Engineer: The target is a radical SAM core domain-containing protein: MLHKPLYDITPFTALDYPDHLAAIFWFAKCNMRCGYCYNKDIVFGEGEISQEEAIAFLKSRVGLLEGVVLSGGEATLYSDLAGFCKKIKQLGFKIKLDTNGLNPEMIQELVEEKLVDYIALDYKAPKEKYLEITKDKHFDRFSKTLNFLIQKQFPFEVRTTVHSDLLRVEEINRIIRDLVKREYKGTYYLQPFVFTEHTIGKVKAEKKPFDTSQLWDELNVVWRK

The starting design is a 63-residue minibinder: MTLKDFNETAGRRMAKMREIRKKIEKYKNTSPELYEKYKQKHRESLREAQDYQREYEREQRAQ

Here is the predicted structure of the unmutated complex.
């Protein structure tokens, strides 16, 4: 078990937690290896910051920041995440969790114990392409998380990173259809891939722009820039 | 702009937002008019912080 779960802290963001000034806690390690992941150094790097050091940082920010974003690789790999969240909540911060959804048991605990306030759930690919995109075979665990959040009517969003060479418009429409079938009522965010040399899979710039005109409009779909 | 410039401006924005939140709390149960006024100022200040961060990030991508 890591005694230093965090790779880094971004000390200020106005963008990553809607309607909040926040800090970002970047958890080291992930249970996926998405080729387009920008966070290669975080996924393969070591934790450098302890829970105690992160709490000390937050104490200096009481009254200045409103929230904390748990992001990085995958925060739900940290076995004491619930204990960490409890301490953060005790200082008066709201918590947004970014997650790939592969740990439905941890997510259920966090939600039922009121230890997170908002979730951004990454829907990485439709079921049939999930292994290819994420290098992980557990779509069923992601599916369990998604159903739980919908059934609880928990405040959350679903988002997908789009790269036209990796996911065709038909495949995004399969995600939209799946969300509609599950009765997801929130906004579905599409995030454009931005080329960098530092992705896990060394993914190249898109050869063709993604054609948004063919997206189904049965959900509120928003292109996030 | 530099990361240092961004961080210094962020510090000033956090301090401004703290003062606005103090006013919100002061008037929450005593003046509905002033409570709504400072809630609106909070929204405006957050929007300004968001716009500034978007500009910073756009500038970093263009380099």
């Amino acid at each position: 078990m890591l005694h230093k779960p965090l790779y880094d802290i971004t000390p200020f963001t106005a963008l990553d937690y809607p309607d909040h000034l926040a800090a970002i806690f970047w958890f080291a390690k992930c249970n996926m290896r998405c080729g387009y992941c920008y966070n290669k150094d975080i996924v393969f790097g070591e934790g450098e910051i302890s829970q105690e050091e992160a709490i000390a940082f937050l104490k200096s920010r009481v009254g200045l920041l409103e929230g904390v974003v748990l992001s990085g690789g995958e925060a739900t790999l940290y076995s004491d995440l619930a204990g960490f969240c409890k301490k953060i909540k005790q200082l008066g911060f709201k918590i947004k969790l970014d997650t790939n959804g592969l740990n439905p048991e941890m997510i259920q605990e966090l939600v039922e114990e009121k230890l997170v306030d908002y979730i951004a759930l990454d829907y990485k690919a439709p079921k049939e392409k999930y292994l290819e995109i994420t290098k992980d075979k557990h779509f069923d665990r992601f599916s369990k998380t998604l159903n739980f959040l919908i059934q609880k009517q928990f405040p959350f969003e679903v988002r997908t990173t789009v790269h036209s060479d990796l996911l065709r418009v038909e495949e995004i429409n399969r995600i939209i259809r799946d969300l509609v079938k599950r009765e997801y009522k929130g906004t579905y965010y599409l995030q454009p891939f931005v080329f960098t040399e530092h992705t896990i899979g060394k993914v190249k710039a898109e050869k063709k722009p993604f054609d948004t005109s063919q997206l189904w409009d049965e959900l509120n779909v928003v292109w996030r820039k | 702009m530099t990361l240092k410039d961004f961080n210094e401006t962020a510090g000033r924005r956090m301090a401004k937002m703290r003062e606005i939140r103090k006013k919100i709390e002061k008037y929450k149960n005593t003046s509905p008019e002033l409570y709504e006024k400072y809630k609106q100022k909070h929204r405006e200040s957050l929007r300004e912080a968001q716009d500034y961060q978007r500009e910073y990030e756009r500038e970093q991508r263009a380099q």

How does it sit?

Analyst: Two helices lie against target loops. From the first, Phe6, Ala10 and Met14 gather around target Phe12, with Met14 also reaching Leu64 and Leu65. From the second, Gln50 and Gln53 hydrogen-bond to the backbone of target Ala14. Binder Arg21 and His42 engage target Glu66. All structures and effects here come from prediction, not measurement.

Engineer: What do A15G and M17I do?

Analyst: The pair is predicted to be harmful. Binder Ala15 grazes target Leu64 and Met17 rests on target Leu21, but the variant has no reliable placement. Glycine and branched isoleucine may both weaken the helix.

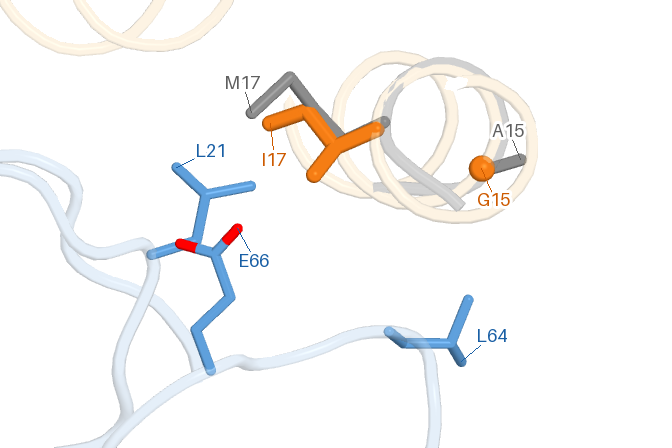
M17I and A15G overlaid on the earlier pose near target Leu21, Leu64 and Glu66, with old side chains gray, new ones orange and target residues blue. Throughout, dashed lines are the polar contacts of just the one model drawn; the text follows the consensus of the predictions, so the two can differ.

Engineer: And M14K with E57K?

Analyst: That variant is predicted to bind worse. Binder Lys14 keeps methionine's contacts but brings positive charge near target Arg61, a plausible cost. Position 57 only brushes target Leu15 either way.

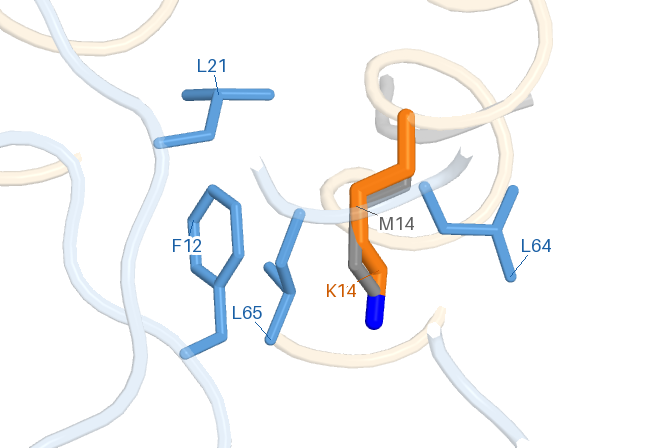
M14K beside target Phe12, Leu21, Leu64 and Leu65.

Engineer: How about Q53D and R54I?

Analyst: They are computed to be strongly unfavorable, and the pose becomes uncertain. Binder Gln53 hydrogen-bonds to target Thr13 and Ala14, and both original residues lean on target Leu15. Aspartate is shorter and lacks glutamine's hydrogen-bond donor, which may matter.

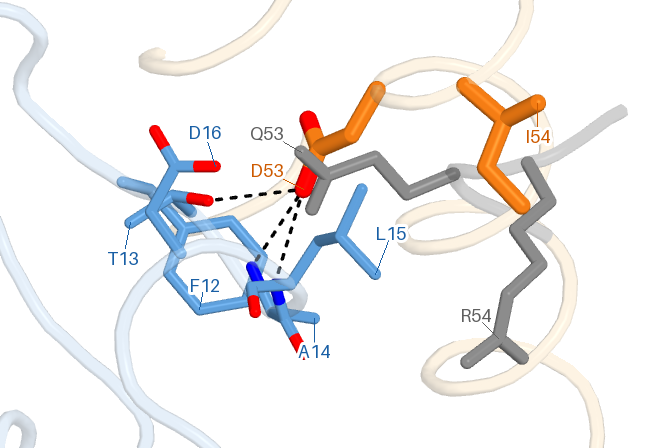
Q53D and R54I along target Phe12 through Asp16.

Engineer: A10V with Q53R?

Analyst: Expect a much weaker binder, with no dependable pose. Valine adds bulk where binder Ala10 meets target Phe12, and arginine may be too long for Gln53's hydrogen bonds.

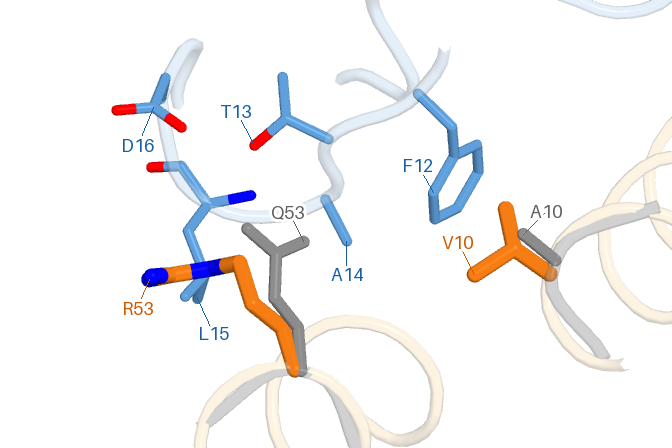
Q53R and A10V overlaid on the earlier pose, by target Phe12 through Asp16.

Engineer: What about A10Q and A49S?

Analyst: The calculation disfavors them. Binder Gln10 still meets target Phe12, and Ser49, like alanine, only skims the target, but the pose shifts. Polar groups may suit this greasy surface poorly.

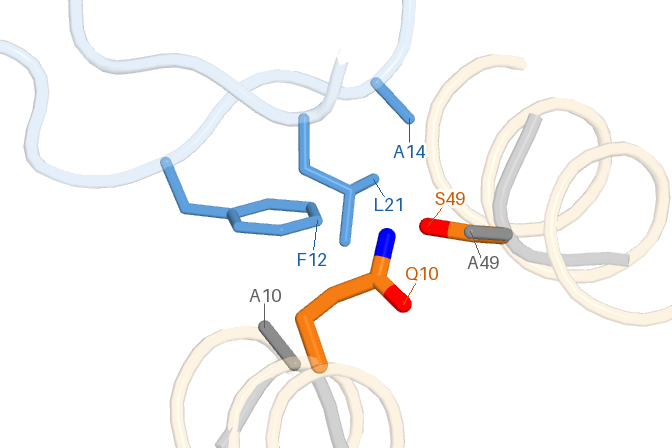
A10Q and A49S near target Phe12, Ala14 and Leu21.

Engineer: M17K and L46F?

Analyst: This variant is predicted to bind far worse and cannot be placed confidently. Both original residues lie against target Leu21, so added charge or a bulky ring could spoil that patch.

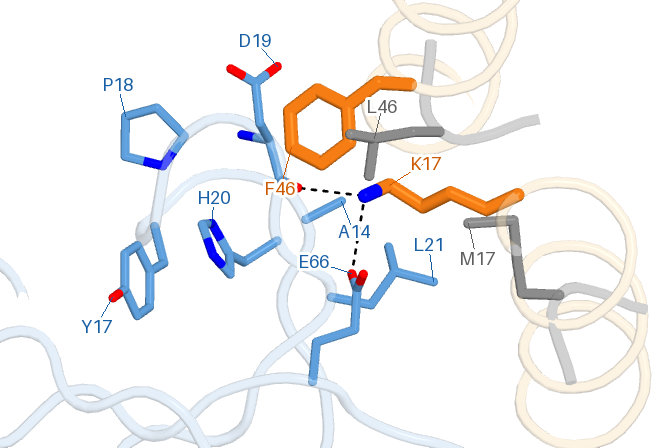
L46F and M17K near target Asp19, His20, Leu21 and Glu66.

Engineer: R13A with R18K?

Analyst: The pair is predicted to be helpful and becomes the current lead. Binder Arg13 has no stable contact, while alanine lightly touches target Leu21. Lys18 keeps arginine's contact with target Gly63 but loses Leu64. These small changes do not explain the gain.

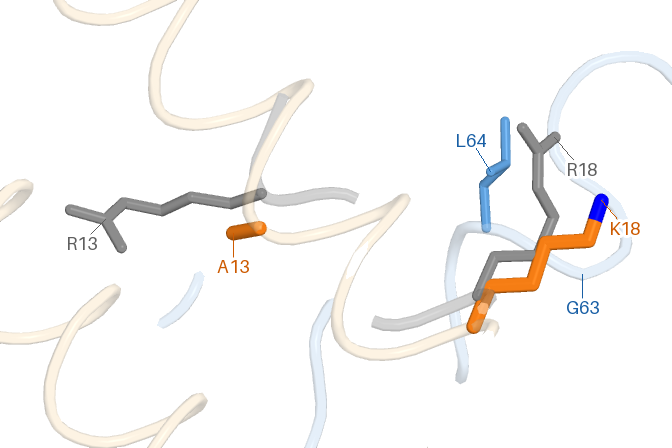
R18K and R13A, with target Gly63 and Leu64.

Engineer: On that lead, what do K41L and R54E do?

Analyst: They are computed to be unfavorable. Binder position 41 stays clear of the target, and Glu54 rests on target Leu15 as arginine does, so the contacts offer no reason.

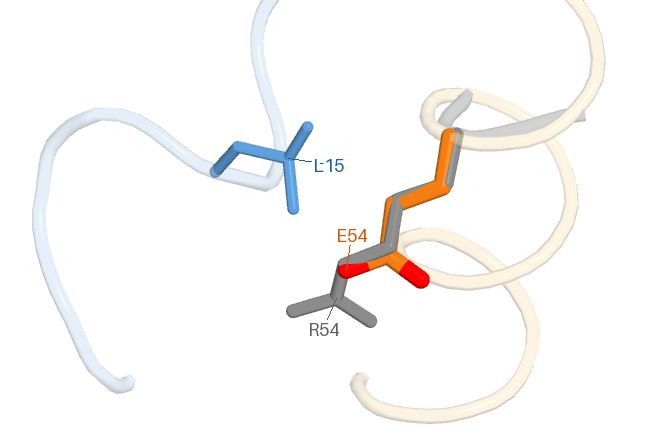
R54E beside target Leu15.

Engineer: M14L and R21Y?

Analyst: The calculation strongly disfavors them, leaving no trustworthy pose. Tyrosine cannot keep binder Arg21's salt bridge to target Glu66, and branched leucine may fit between target Phe12, Leu64 and Leu65 less well than flexible methionine.

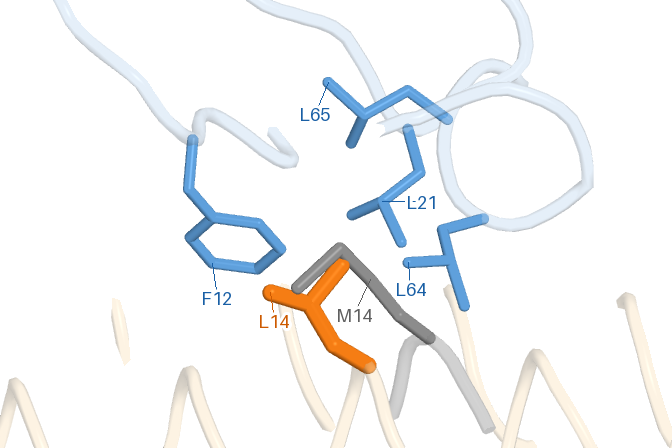
M14L among target Phe12, Leu21, Leu64 and Leu65.

Engineer: R21F with Q53I?

Analyst: That is expected to be a far weaker binder, with its placement unresolved. Neither new side chain can hydrogen-bond, which removes the polar links to target Gly63 and Glu66 at one end and Thr13 and Ala14 at the other.

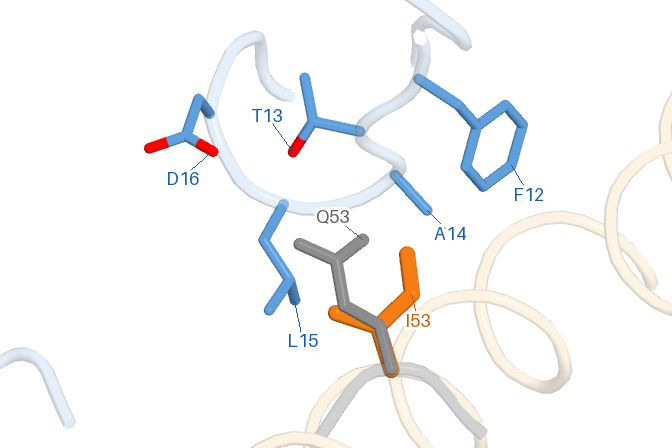
Q53I overlaid on the earlier pose, by target Phe12 through Asp16.

Engineer: And H42R with L46V?

Analyst: The calculation favors this variant, making it the current lead. Binder His42's hydrogen bond to target Glu66 becomes a salt bridge, and Arg42 also bonds to the backbone of target Asp19. Val46 keeps leucine's contacts with target Asp19 and Leu21 and adds His20.

Elsewhere, binder Ala13, Met17 and Lys18 gain contacts with target Phe12, Glu66 and Leu64 respectively, while Arg21 loses its bond to target Gly63. Better charge pairing and a closer fit may both contribute.

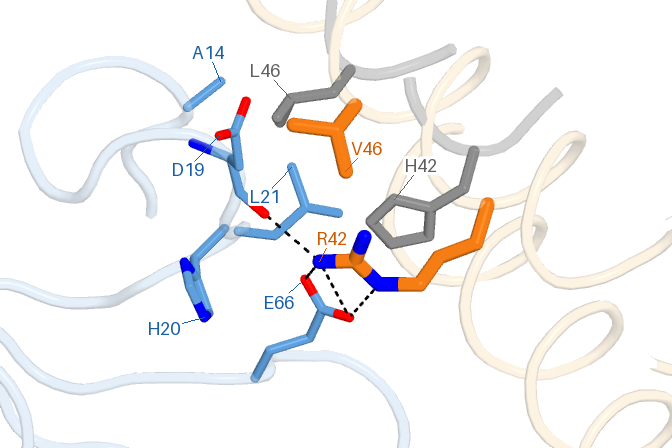
L46V and H42R near target Asp19, His20, Leu21 and Glu66.

Engineer: From there, R42Y and A49F?

Analyst: They are predicted to be very harmful, and no clear pose emerges. Tyrosine gives up binder Arg42's charge pairing with target Glu66. Phenylalanine may crowd target Phe12, Ala14 and Leu21, which binder Ala49 just grazes.

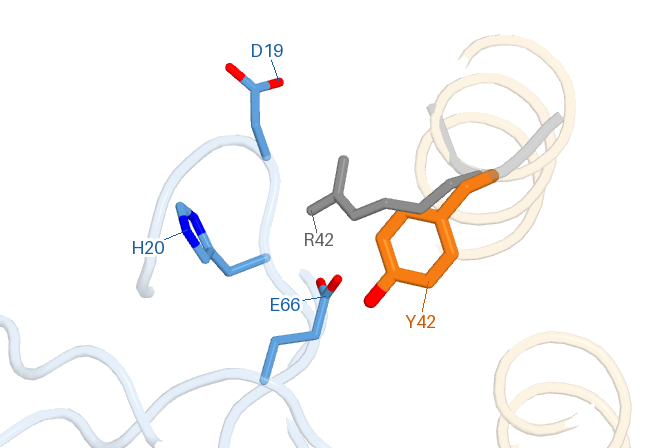
R42Y overlaid on the earlier pose, near target Asp19, His20 and Glu66.

Engineer: M14W with K18R?

Analyst: This variant is predicted to bind much worse. Both positions keep their partners, and binder Arg42 gains a salt bridge to target Asp19. However, binder Ala13 loses target Phe12 and Val46 loses target His20, so tryptophan's bulk may disturb neighboring packing.

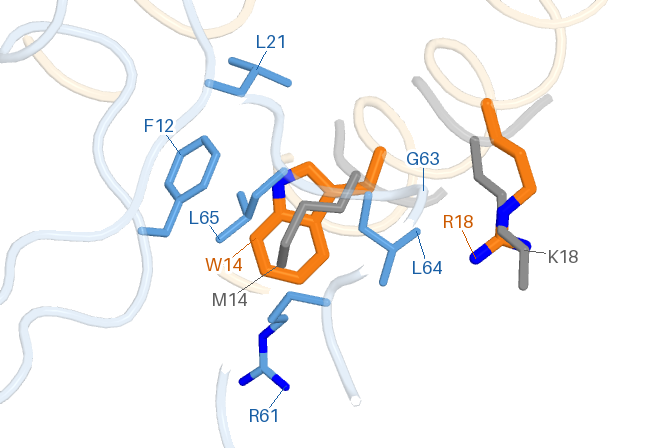
M14W and K18R near target Phe12, Arg61, Leu64 and Leu65.

Engineer: S31D and R54E?

Analyst: They are predicted to be harmless but no help, so the lead stays. Binder position 31, in a loop, makes no lasting contact. Glu54 still meets target Leu15, though binder Gln50 lets go of target Ala14. Position 54 evidently need not be positive in this background.

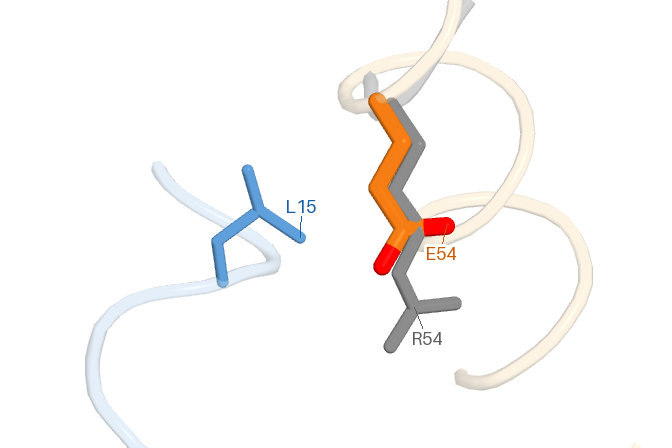
R54E next to target Leu15.

Engineer: What about A15V with Q53R?

Analyst: The result is computed to be highly unfavorable, without a convincing pose. Binder Ala15 only brushes target Leu64, so losing Gln53's hydrogen bonds seems the likelier cause, though it is not isolated.

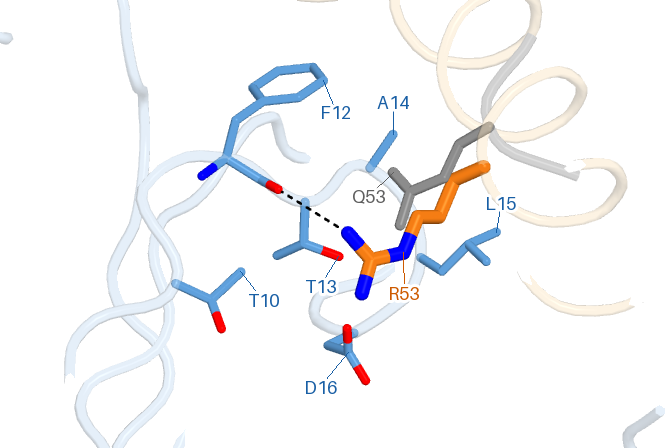
Q53R near target Thr13, Ala14 and Leu15.

Engineer: A15W and R21H?

Analyst: The variant is predicted to bind about as well as the current lead, which stays. Binder Trp15 makes fuller contact with target Leu64, His21 replaces the salt bridge to target Glu66 with a hydrogen bond, and binder Ala13 loses target Phe12. Gains and losses may cancel.

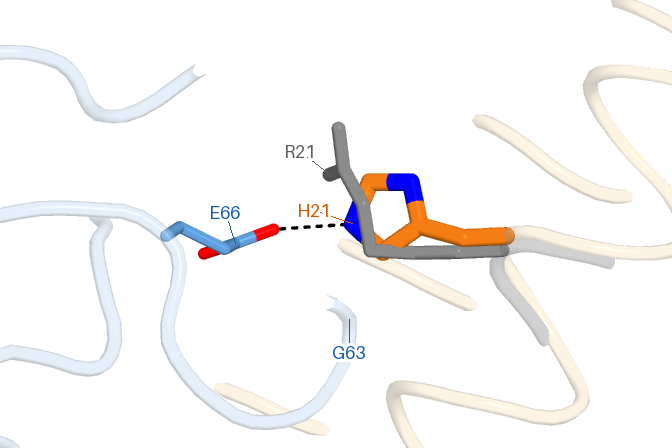
R21H near target Gly63 and Glu66.

Engineer: Which design is best overall?

Analyst: The one carrying R13A, R18K, H42R and L46V. It has a confident modelled interface and is predicted to bind far better than the start: MTLKDFNETAGRAMAKMKEIRKKIEKYKNTSPELYEKYKQKRRESVREAQDYQREYEREQRAQ

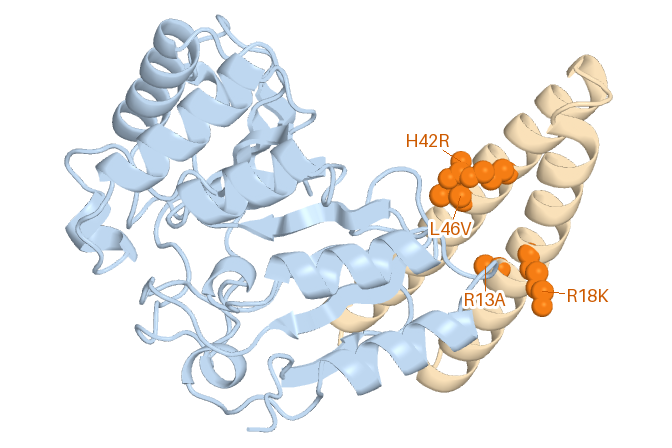
The final complex, with the target pale blue, the binder pale orange and side chains changed from the start as orange spheres.

Engineer: So what does this target want?

Analyst: The predictions favor nonpolar packing flanked by polar anchors, though paired edits leave individual contributions uncertain. On the binder, Phe6 and small alanines at 10 and 13 cover target Phe12. Flexible methionines at 14 and 17 meet target Leu64, Leu65 and Leu21, with Lys18 alongside Leu64 and compact Val46 against Asp19 through Leu21.

Target Glu66 favors hydrogen-bond donors, with arginine at binder 42 and arginine or histidine at 21. Target Thr13 and Ala14 favor glutamine at binder 53, supported by Gln50; every variant replacing Gln53 is predicted to bind far worse.

Binder positions 15 and 54 appear more tolerant. The predictions advise against lysine at 14 or 17, tyrosine or phenylalanine in place of the Glu66 partners, and extra bulk at 10, 14, 46 or 49.